User: What surface of the target does this antibody Fv cover?

Reply: It covers a largely helical face of an actinomycete acyl carrier protein, where a small hydrophobic patch lies among acidic side chains.

User: Here are the sequences, numbered sequentially along each chain. I use HC and LC for the heavy and light chains.

Target: MTIDDLRRILTECAGEDESVDLGGDILDTPFTELGYDSLALMETAARIEQEFGVAIPDDEFAELATPRAVLAAVSTAVSAAA

Starting Fv: VH: EVKLVESGGGLVQPGGSLRLSCATSGFTFSDYLMAWVRQPPGKALEWLAFIDNKKYDYTTDYSASVKGRFTISRDNSQSILYLQMNTLRAEDSATYYCARLNYEGLPLDYWGQGTLVTVSA VL: QVLMTQTPLSLPVSLGDQASISCRSSQSMVLNDGGNLFEWYLQKPGQSPKLLIYKVSNRASGVPDRFSGSGSGTDFTLKISRVEAEDLGVYYCFQIYLSKWTFGGGTKLEIK

Structure prediction before any mutation:
């Protein structure tokens, strides 16, 4: 999973009534500063599981504060599944 | 034991207001998303609103059917969820449930027994 | 706007029969696959709803293995391999997709 994959999924999970700016370097920007809530982030987690075939425990996913942390956790989970 | 108990339902005139309460116990209330769901007599379930946990500053969202009229809130020191219902209409007549969302898949894993609201002239 | 359509509306069965309940989301094909935040609930007469299935196919704690969920995209199915009297009631599907959360209209499982 790349940052561009994650950016796409985050954009899709932002909801109809929200416009979020994911332009530029977002790797270290907390999701709360990007305007995301628990519902949007748990939907993001479900989409990652569906598209990339990996499951991060939801309580562990909830502790991932930034896109960088999510990318690292997905990379670890893909390696463990292989 | 996780327990949710709704109260505050009753008979109210159109245009009136009611506040529903949901007393919770058996879990760390501030760590969980909470929701209100209603069911008109003999009809389907309808999701109304959620309120996020402490990490996300208890942000809220609403269904279009109640946005602007209903307000979800929580008292984390007493572990109570609220629904303030204003400008009530006949179509708001329903049993109102509070429910807890679980992080694993966001299911409504525990529900209260419900409290009946009747809006009638 | 998302609409969840359940079929059938009413499903009369004999005890021991297999039952199958379908749910379809109207917001199909917005993206590659529909959301996996999909659940089934059972509401027995006079009771609150109870969770049966979450994330499409995972049984909630205490739910017998005669219940199975499947599906993807916009089409989801709940199967009961051998219906028992305790399974009677109204079944609701539920989906969170693109920040929308929607219950289906319900399917009443009842005795012939």
């Amino acid at each position: 999973m790349t940052i561009d994959d994650l950016r796409r999924i985050l954009t899709e999970c932002a909801g109809e009534d929200e416009s979020v700016d994911l332009g530029g370097d977002i790797l270290d920007t907390p999701f709360t500063e990007l305007g995301y809530d628990s519902l949007a982030l748990m939907e993001t987690a479900a989409r990652i599981e569906q598209e990339f075939g990996v499951a991060i425990p939801d309580d562990e996913f909830a502790e991932l504060a930034t896109p960088r942390a999510v990318l690292a956790a997905v990379s670890t989970a893909v390696s463990a599944a292989a | 034991e996780v327990k949710l108990v709704e109260s505050g339902g009753g008979l109210v005139q159109p245009g009136g207001s009611l506040r529903l309460s949901c007393a919770t116990s058996g879990f760390t209330f501030s760590d969980y998303l909470m929701a209100w769901v209603r069911q008109p007599p003999g009809k389907a379930l309808e999701w109304l609103a959620f309120i996020d946990n402490k990490k996300y500053d208890y942000t809220t969202d609403y269904s279009a059917s109640v946005k602007g009229r209903f307000t979800i809130s929580r008292d984390n020191s007493q572990s109570i969820l609220y629904l303030q219902m204003n400008t009530l209409r006949a179509e708001d007549s329903a049993t109102y449930y509070c429910a807890r969302l679980n992080y694993e898949g966001l299911p409504l894993d525990y529900w209260g027994q419900g409290t009946l609201v009747t809006v009638s002239a | 706007q998302v609409l969840m359509t359940q079929t059938p509306l009413s499903l009369p069965v004999s005890l021991g029969d297999q039952a199958s309940i379908s749910c379809r989301s109207s917001q199909s094909m917005v993206l590659n696959d529909g959301g996996n935040l999909f659940e089934w609930y059972l509401q027995k007469p006079g009771q609150s709803p109870k969770l049966l299935i979450y994330k499409v196919s995972n049984r909630a704690s205490g739910v017998p293995d005669r219940f199975s969920g499947s599906g993807s995209g916009t089409d989801f199915t709940l199967k009961i391999s051998r219906v028992e009297a305790e399974d009677l009631g109204v079944y609701y599907c539920f989906q969170i997709y693109l920040s929308k959360w929607t219950f289906g209209g319900g399917t009443k499982l009842e005795i012939k």

Reply: All structures and binding effects here are computed predictions, not measurements. Each variant is compared with the baseline, the best design so far.

User: What does LC Leu98Asp/Ser99Ile do?

Reply: It is a much poorer predicted binder. Both original CDR-L3 residues hydrogen-bond through their backbones to target Glu43, and LC Ser99 also bonds to target Cys13. The variant has no reliable pose; adding a carboxylate near Glu43 may be unfavorable.

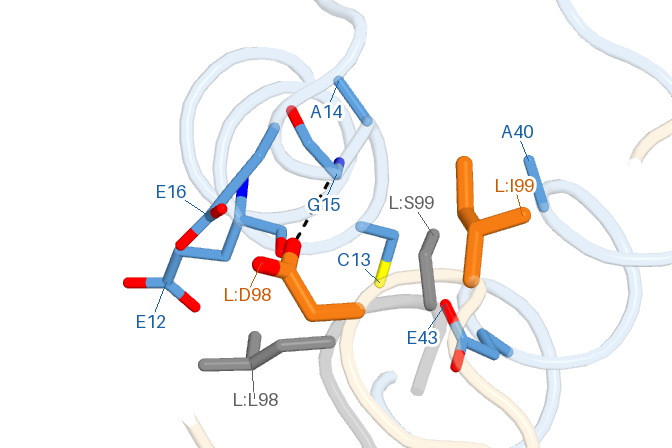
LC Leu98Asp/Ser99Ile near target Cys13 and Glu43, with old side chains gray, new ones orange and target residues blue. Throughout, dashed lines are the polar contacts of just the one model drawn; the description keeps to bonds found in a majority of the models.

User: And LC Asn36Phe/Ile96Tyr?

Reply: This is predicted to impair binding. LC Ile96 rests against target Leu39, while LC Asn36 grazes target Ala46 and Gln50. Two aromatic rings may crowd these sites, but their placement is uncertain.

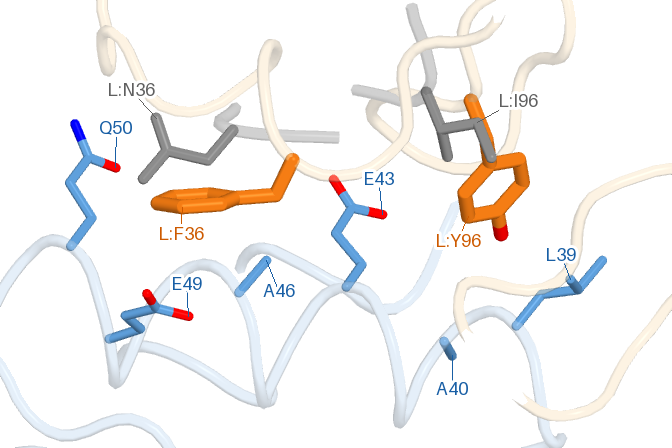
LC Asn36Phe/Ile96Tyr with target Leu39, Ala46 and Gln50.

User: What about HC Asp52Gly with LC Leu37Met?

Reply: The pair is predicted to impair binding severely. HC Asp52 hydrogen-bonds to the side chain and backbone of target Ser38, and LC Leu37 contacts target Glu43 and Ala46. No dependable pose emerges, perhaps because glycine cannot supply those side-chain bonds.

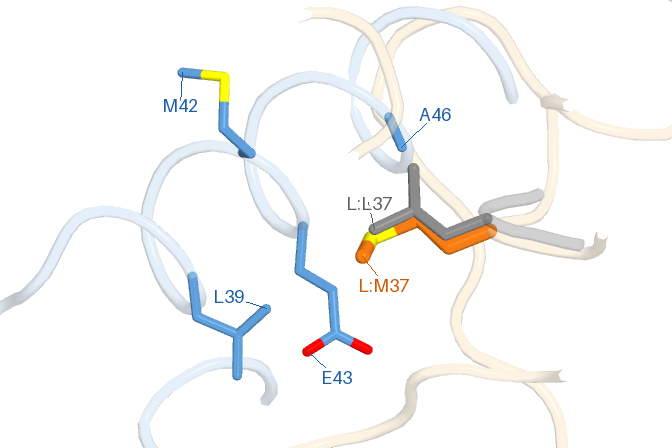
LC Leu37Met overlaid on the earlier pose, near target Glu43 and Ala46.

User: How does HC Lys55Arg/Tyr103Asn with LC Leu31Tyr/Asp33Gly fare?

Reply: It is a better predicted binder and becomes the baseline. HC Arg55 keeps lysine's bond to the target's Ala62 backbone and also reaches target Glu63. HC Asn103 gives up tyrosine's packing against target Met42 and Ala62, while LC Leu37 gains Met42. LC Gly33 bonds to target Gln50 through its backbone, and LC Tyr31 makes no lasting contact. Shedding an aspartate near an acidic target may help, but no mutation is isolated.

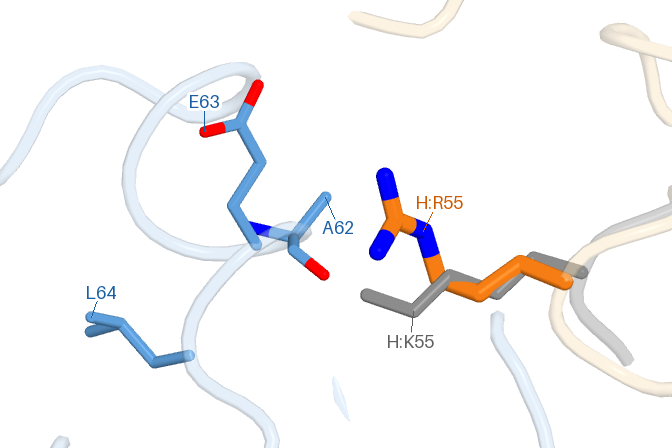
HC Lys55Arg beside target Ala62 and Glu63.

User: What happens with HC Asp52Lys/Arg55Lys?

Reply: Predicted binding is greatly impaired, and the pose is unresolved. Lysine at 55 is tolerated in the starting design, so suspicion falls on position 52. Although HC Asp52 sits near the like-charged target Asp37, its bonds to target Ser38 seem to outweigh that cost.

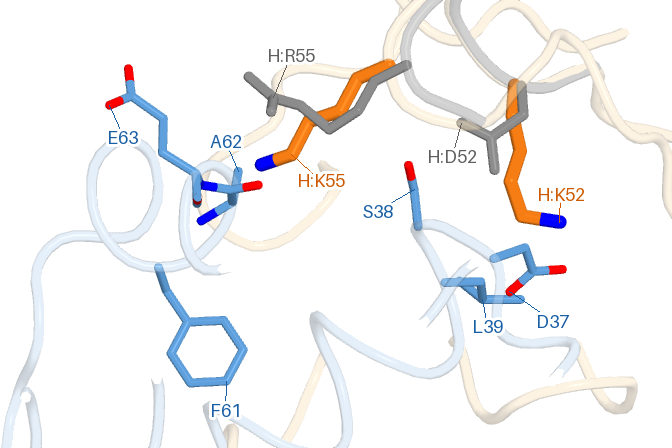
HC Asp52Lys/Arg55Lys overlaid on the earlier pose, near target Asp37, Ser38 and Glu63.

User: And HC Glu104Ser with LC Leu98Phe?

Reply: That is a poorer predicted binder. HC Ser104, like the glutamate, only brushes target Asp58. LC Phe98 keeps the backbone bond to target Glu43 and adds contact with target Glu12 and Glu16. However, HC Leu33 and Leu106 lose target Ser38 and Leu39 respectively, suggesting that a peripheral gain costs central packing.

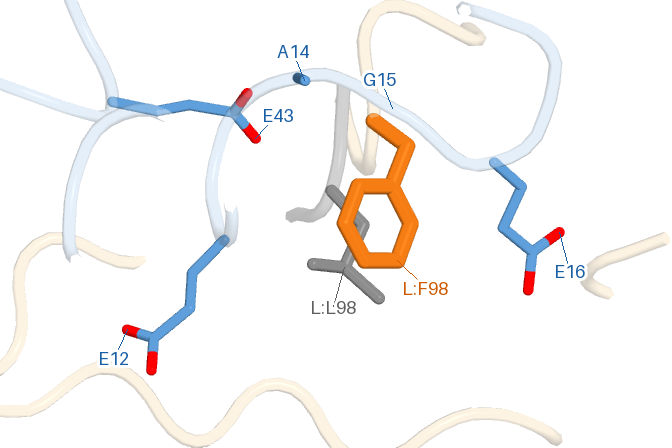
LC Leu98Phe with target Glu12, Glu16 and Glu43.

User: What of HC Arg55Trp with LC Gly33Met?

Reply: It is a far poorer predicted binder, without a trustworthy pose. Tryptophan lacks the flexible, charged reach of HC Arg55 toward target Ala62 and Glu63, and methionine may disturb the backbone bond from LC Gly33 to target Gln50.

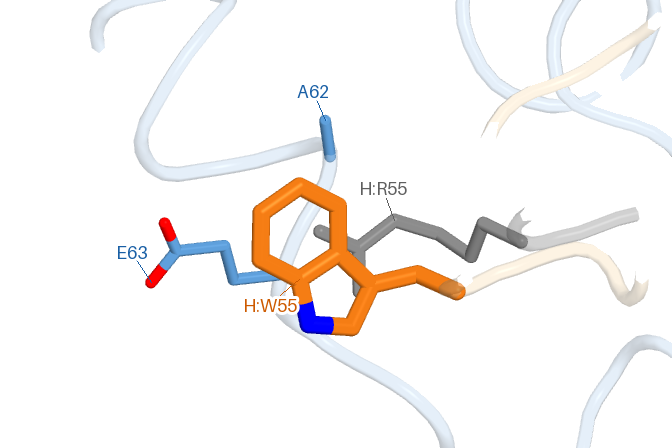
HC Arg55Trp near target Ala62 and Glu63.

User: How about HC Leu33Arg with LC Leu98Lys?

Reply: Predicted binding is about unchanged, so the baseline stays. HC Arg33 trades packing against target Ser38 for a salt bridge to target Asp58. LC Lys98 keeps the Glu43 bond and adds contacts with target Gly15 and Glu16. Meanwhile, HC Asp52 and Arg55 lose their bonds to the target backbone, so gains and losses may cancel.

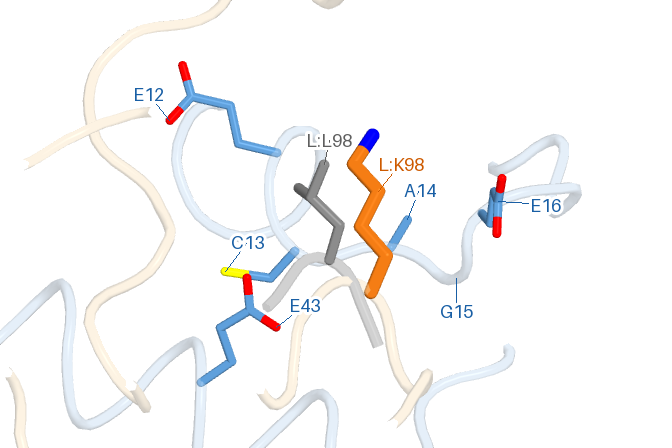
LC Leu98Lys with target Gly15, Glu16 and Glu43.

User: What does HC Phe50Tyr with LC Val56Ala do?

Reply: This is predicted to improve binding, and both mutations carry forward. HC Tyr50 retains the ring's contact with target Leu39, and its hydroxyl adds a hydrogen bond to target Asp37. LC position 56 has no stable target contact either way, making tyrosine the likelier contributor.

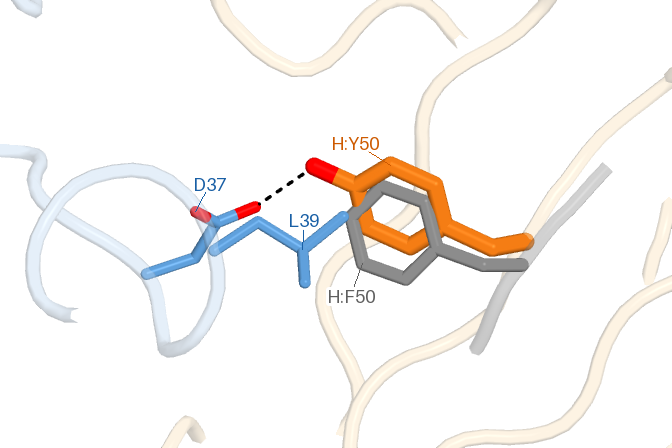
HC Phe50Tyr with target Asp37 and Leu39.

User: And HC Leu101Arg/Leu106Ile?

Reply: The result is a better predicted binder and the new baseline. The effect looks indirect: HC Arg101 only skims target Leu39 and Met42, and position 106 makes no consistent contact before or after. Nearby HC Asn103 now hydrogen-bonds to target Ser38 and packs against it and Met42, suggesting that CDR-H3 settles differently.

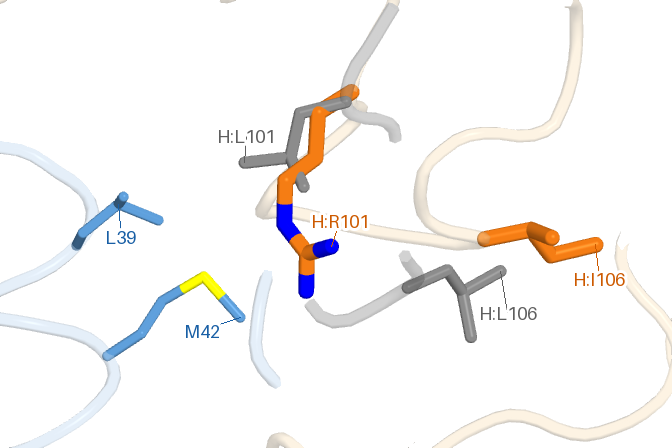
HC Leu101Arg/Leu106Ile near target Leu39 and Met42.

User: What about HC Arg55Tyr/Tyr56Phe/Glu104Ser with LC Lys55His?

Reply: These are predicted to impair binding heavily, leaving no credible pose. In the baseline, HC Arg55 forms a salt bridge with target Glu63, and LC Lys55 forms one with target Asp58. Losing both charges is a plausible cause, though the mutations also disturb HC Tyr56 against target Ser38 and HC Glu104 against target Asp59.

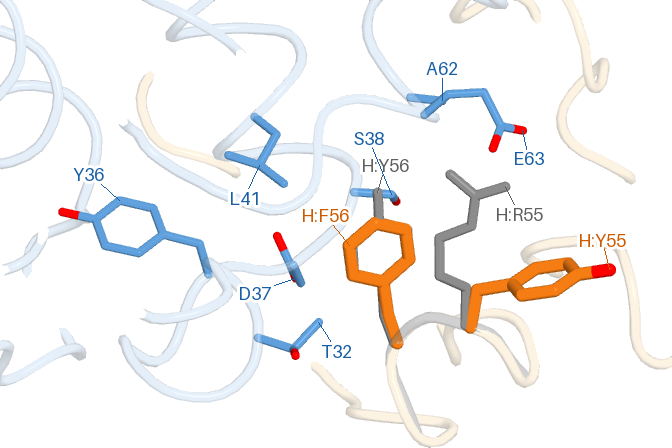
HC Arg55Tyr/Tyr56Phe overlaid on the earlier pose, near target Asp37, Ser38 and Glu63.

User: How does HC Asn103Met with LC Val30Leu compare?

Reply: It is predicted to leave binding much the same and is not kept. HC Met103 loses the hydrogen bond to target Ser38 but packs against Ser38, Leu39 and Met42. LC Leu30 loses valine's backbone bond to target Gln50. Extra hydrophobic contact may offset the missing bonds.

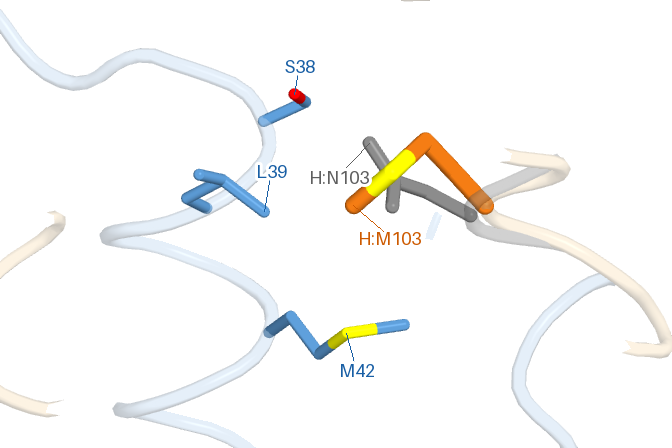
HC Asn103Met with target Ser38, Leu39 and Met42.

User: And HC Tyr56Arg/Asn103Tyr?

Reply: That makes a much poorer predicted binder, with no settled pose. HC Tyr56 lies across target Thr32, Asp37, Ser38 and Leu41, a surface arginine may cover badly. Tyrosine at HC 103 is tolerated in the starting design, though here it displaces asparagine's bond to Ser38.

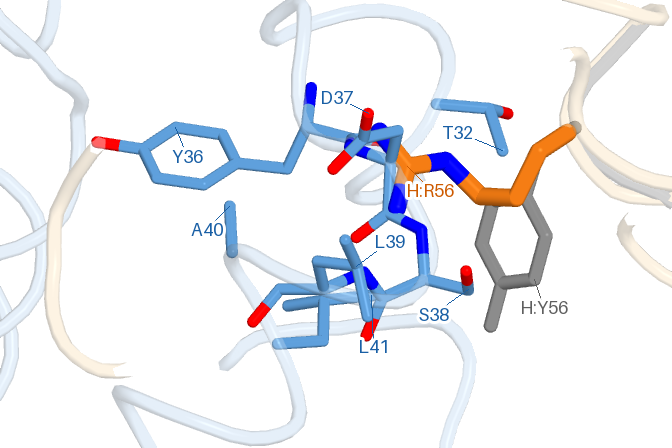
HC Tyr56Arg overlaid on the earlier pose, near target Thr32, Asp37, Ser38 and Leu41.

User: What happens with HC Tyr56Leu and LC Tyr97Ser?

Reply: Binding is predicted to be sharply impaired, and the pose is unclear. Leucine lacks the broad ring of HC Tyr56. LC Tyr97 hardly reaches target Glu43, although it could support its own loop.

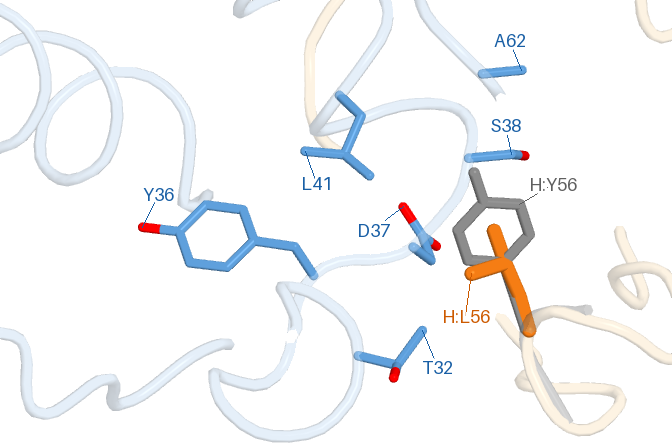
HC Tyr56Leu overlaid on the earlier pose, near target Thr32, Ser38 and Leu41.

User: What about HC Tyr50Phe/Arg55Ala?

Reply: This is a poorer predicted binder. HC Phe50 still contacts target Leu39 and Asp37 but cannot hydrogen-bond. HC Ala55 loses the bond to target Ala62 and the salt bridge to Glu63. A new bond from LC Ser99 to target Asp37 apparently fails to compensate.

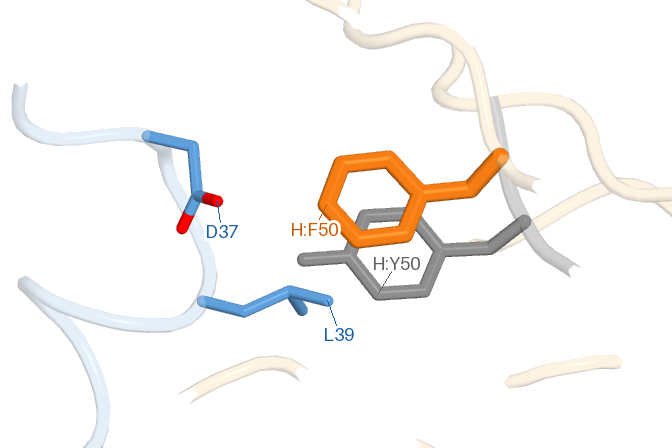
HC Tyr50Phe with target Asp37 and Leu39.

User: And HC Asp52Phe/Tyr56Leu?

Reply: The pair is predicted to impair binding greatly. It removes both the carboxylate that bonds to target Ser38 and the ring that covers it, and no convincing pose remains.

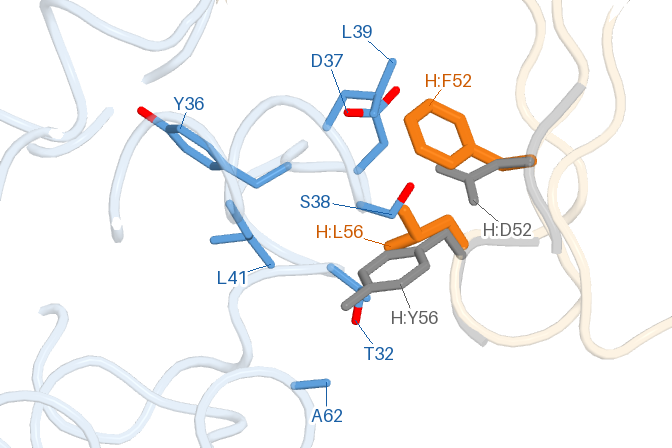
HC Asp52Phe/Tyr56Leu overlaid on the earlier pose, near target Asp37, Ser38 and Leu41.

User: Which design comes out best?

Reply: The one carrying HC Phe50Tyr/Lys55Arg/Leu101Arg/Tyr103Asn/Leu106Ile and LC Leu31Tyr/Asp33Gly/Val56Ala. It is a far better predicted binder than the start, with moderate confidence in its modelled interface.

Final Fv: VH: EVKLVESGGGLVQPGGSLRLSCATSGFTFSDYLMAWVRQPPGKALEWLAYIDNKRYDYTTDYSASVKGRFTISRDNSQSILYLQMNTLRAEDSATYYCARRNNEGIPLDYWGQGTLVTVSA VL: QVLMTQTPLSLPVSLGDQASISCRSSQSMVYNGGGNLFEWYLQKPGQSPKLLIYKASNRASGVPDRFSGSGSGTDFTLKISRVEAEDLGVYYCFQIYLSKWTFGGGTKLEIK

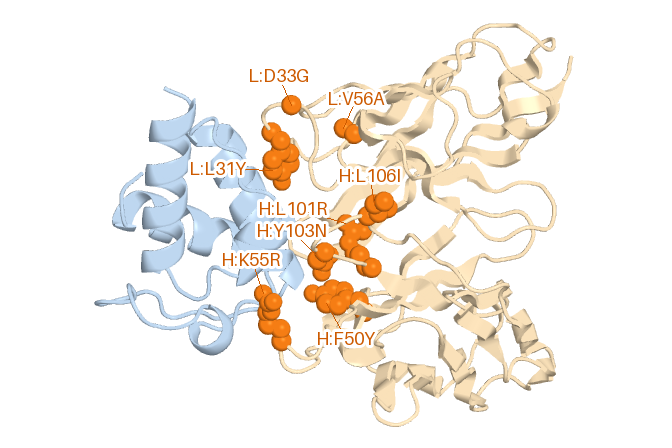
The final complex, with the target pale blue, the binder pale orange and side chains that differ from the start as orange spheres.

User: So what does this target want from a binder?

Reply: The predictions favor hydrophobic side chains around target Leu39 and Met42, supplied by HC Leu33 and Tyr50 and LC Leu37, Ile96 and Trp101. Beside that patch, target Asp37 and Ser38 suit hydrogen-bonding partners, HC Tyr50 and Asp52, with the ring of HC Tyr56 packed alongside. HC 103 appears to accept asparagine or methionine.

At the rim, they favor positive charges facing acids: HC Arg55 to target Glu63, LC Lys55 to target Asp58, and HC Lys67 and LC Lys100 to target Asp17. The backbone of LC 98 and 99 holds target Glu43.

They disfavor replacing HC Asp52 or Tyr56, removing the charge at HC 55, or trading central packing for peripheral contacts, and extra positive charge is no sure gain. Since every variant combines mutations, these preferences for individual positions remain inferences.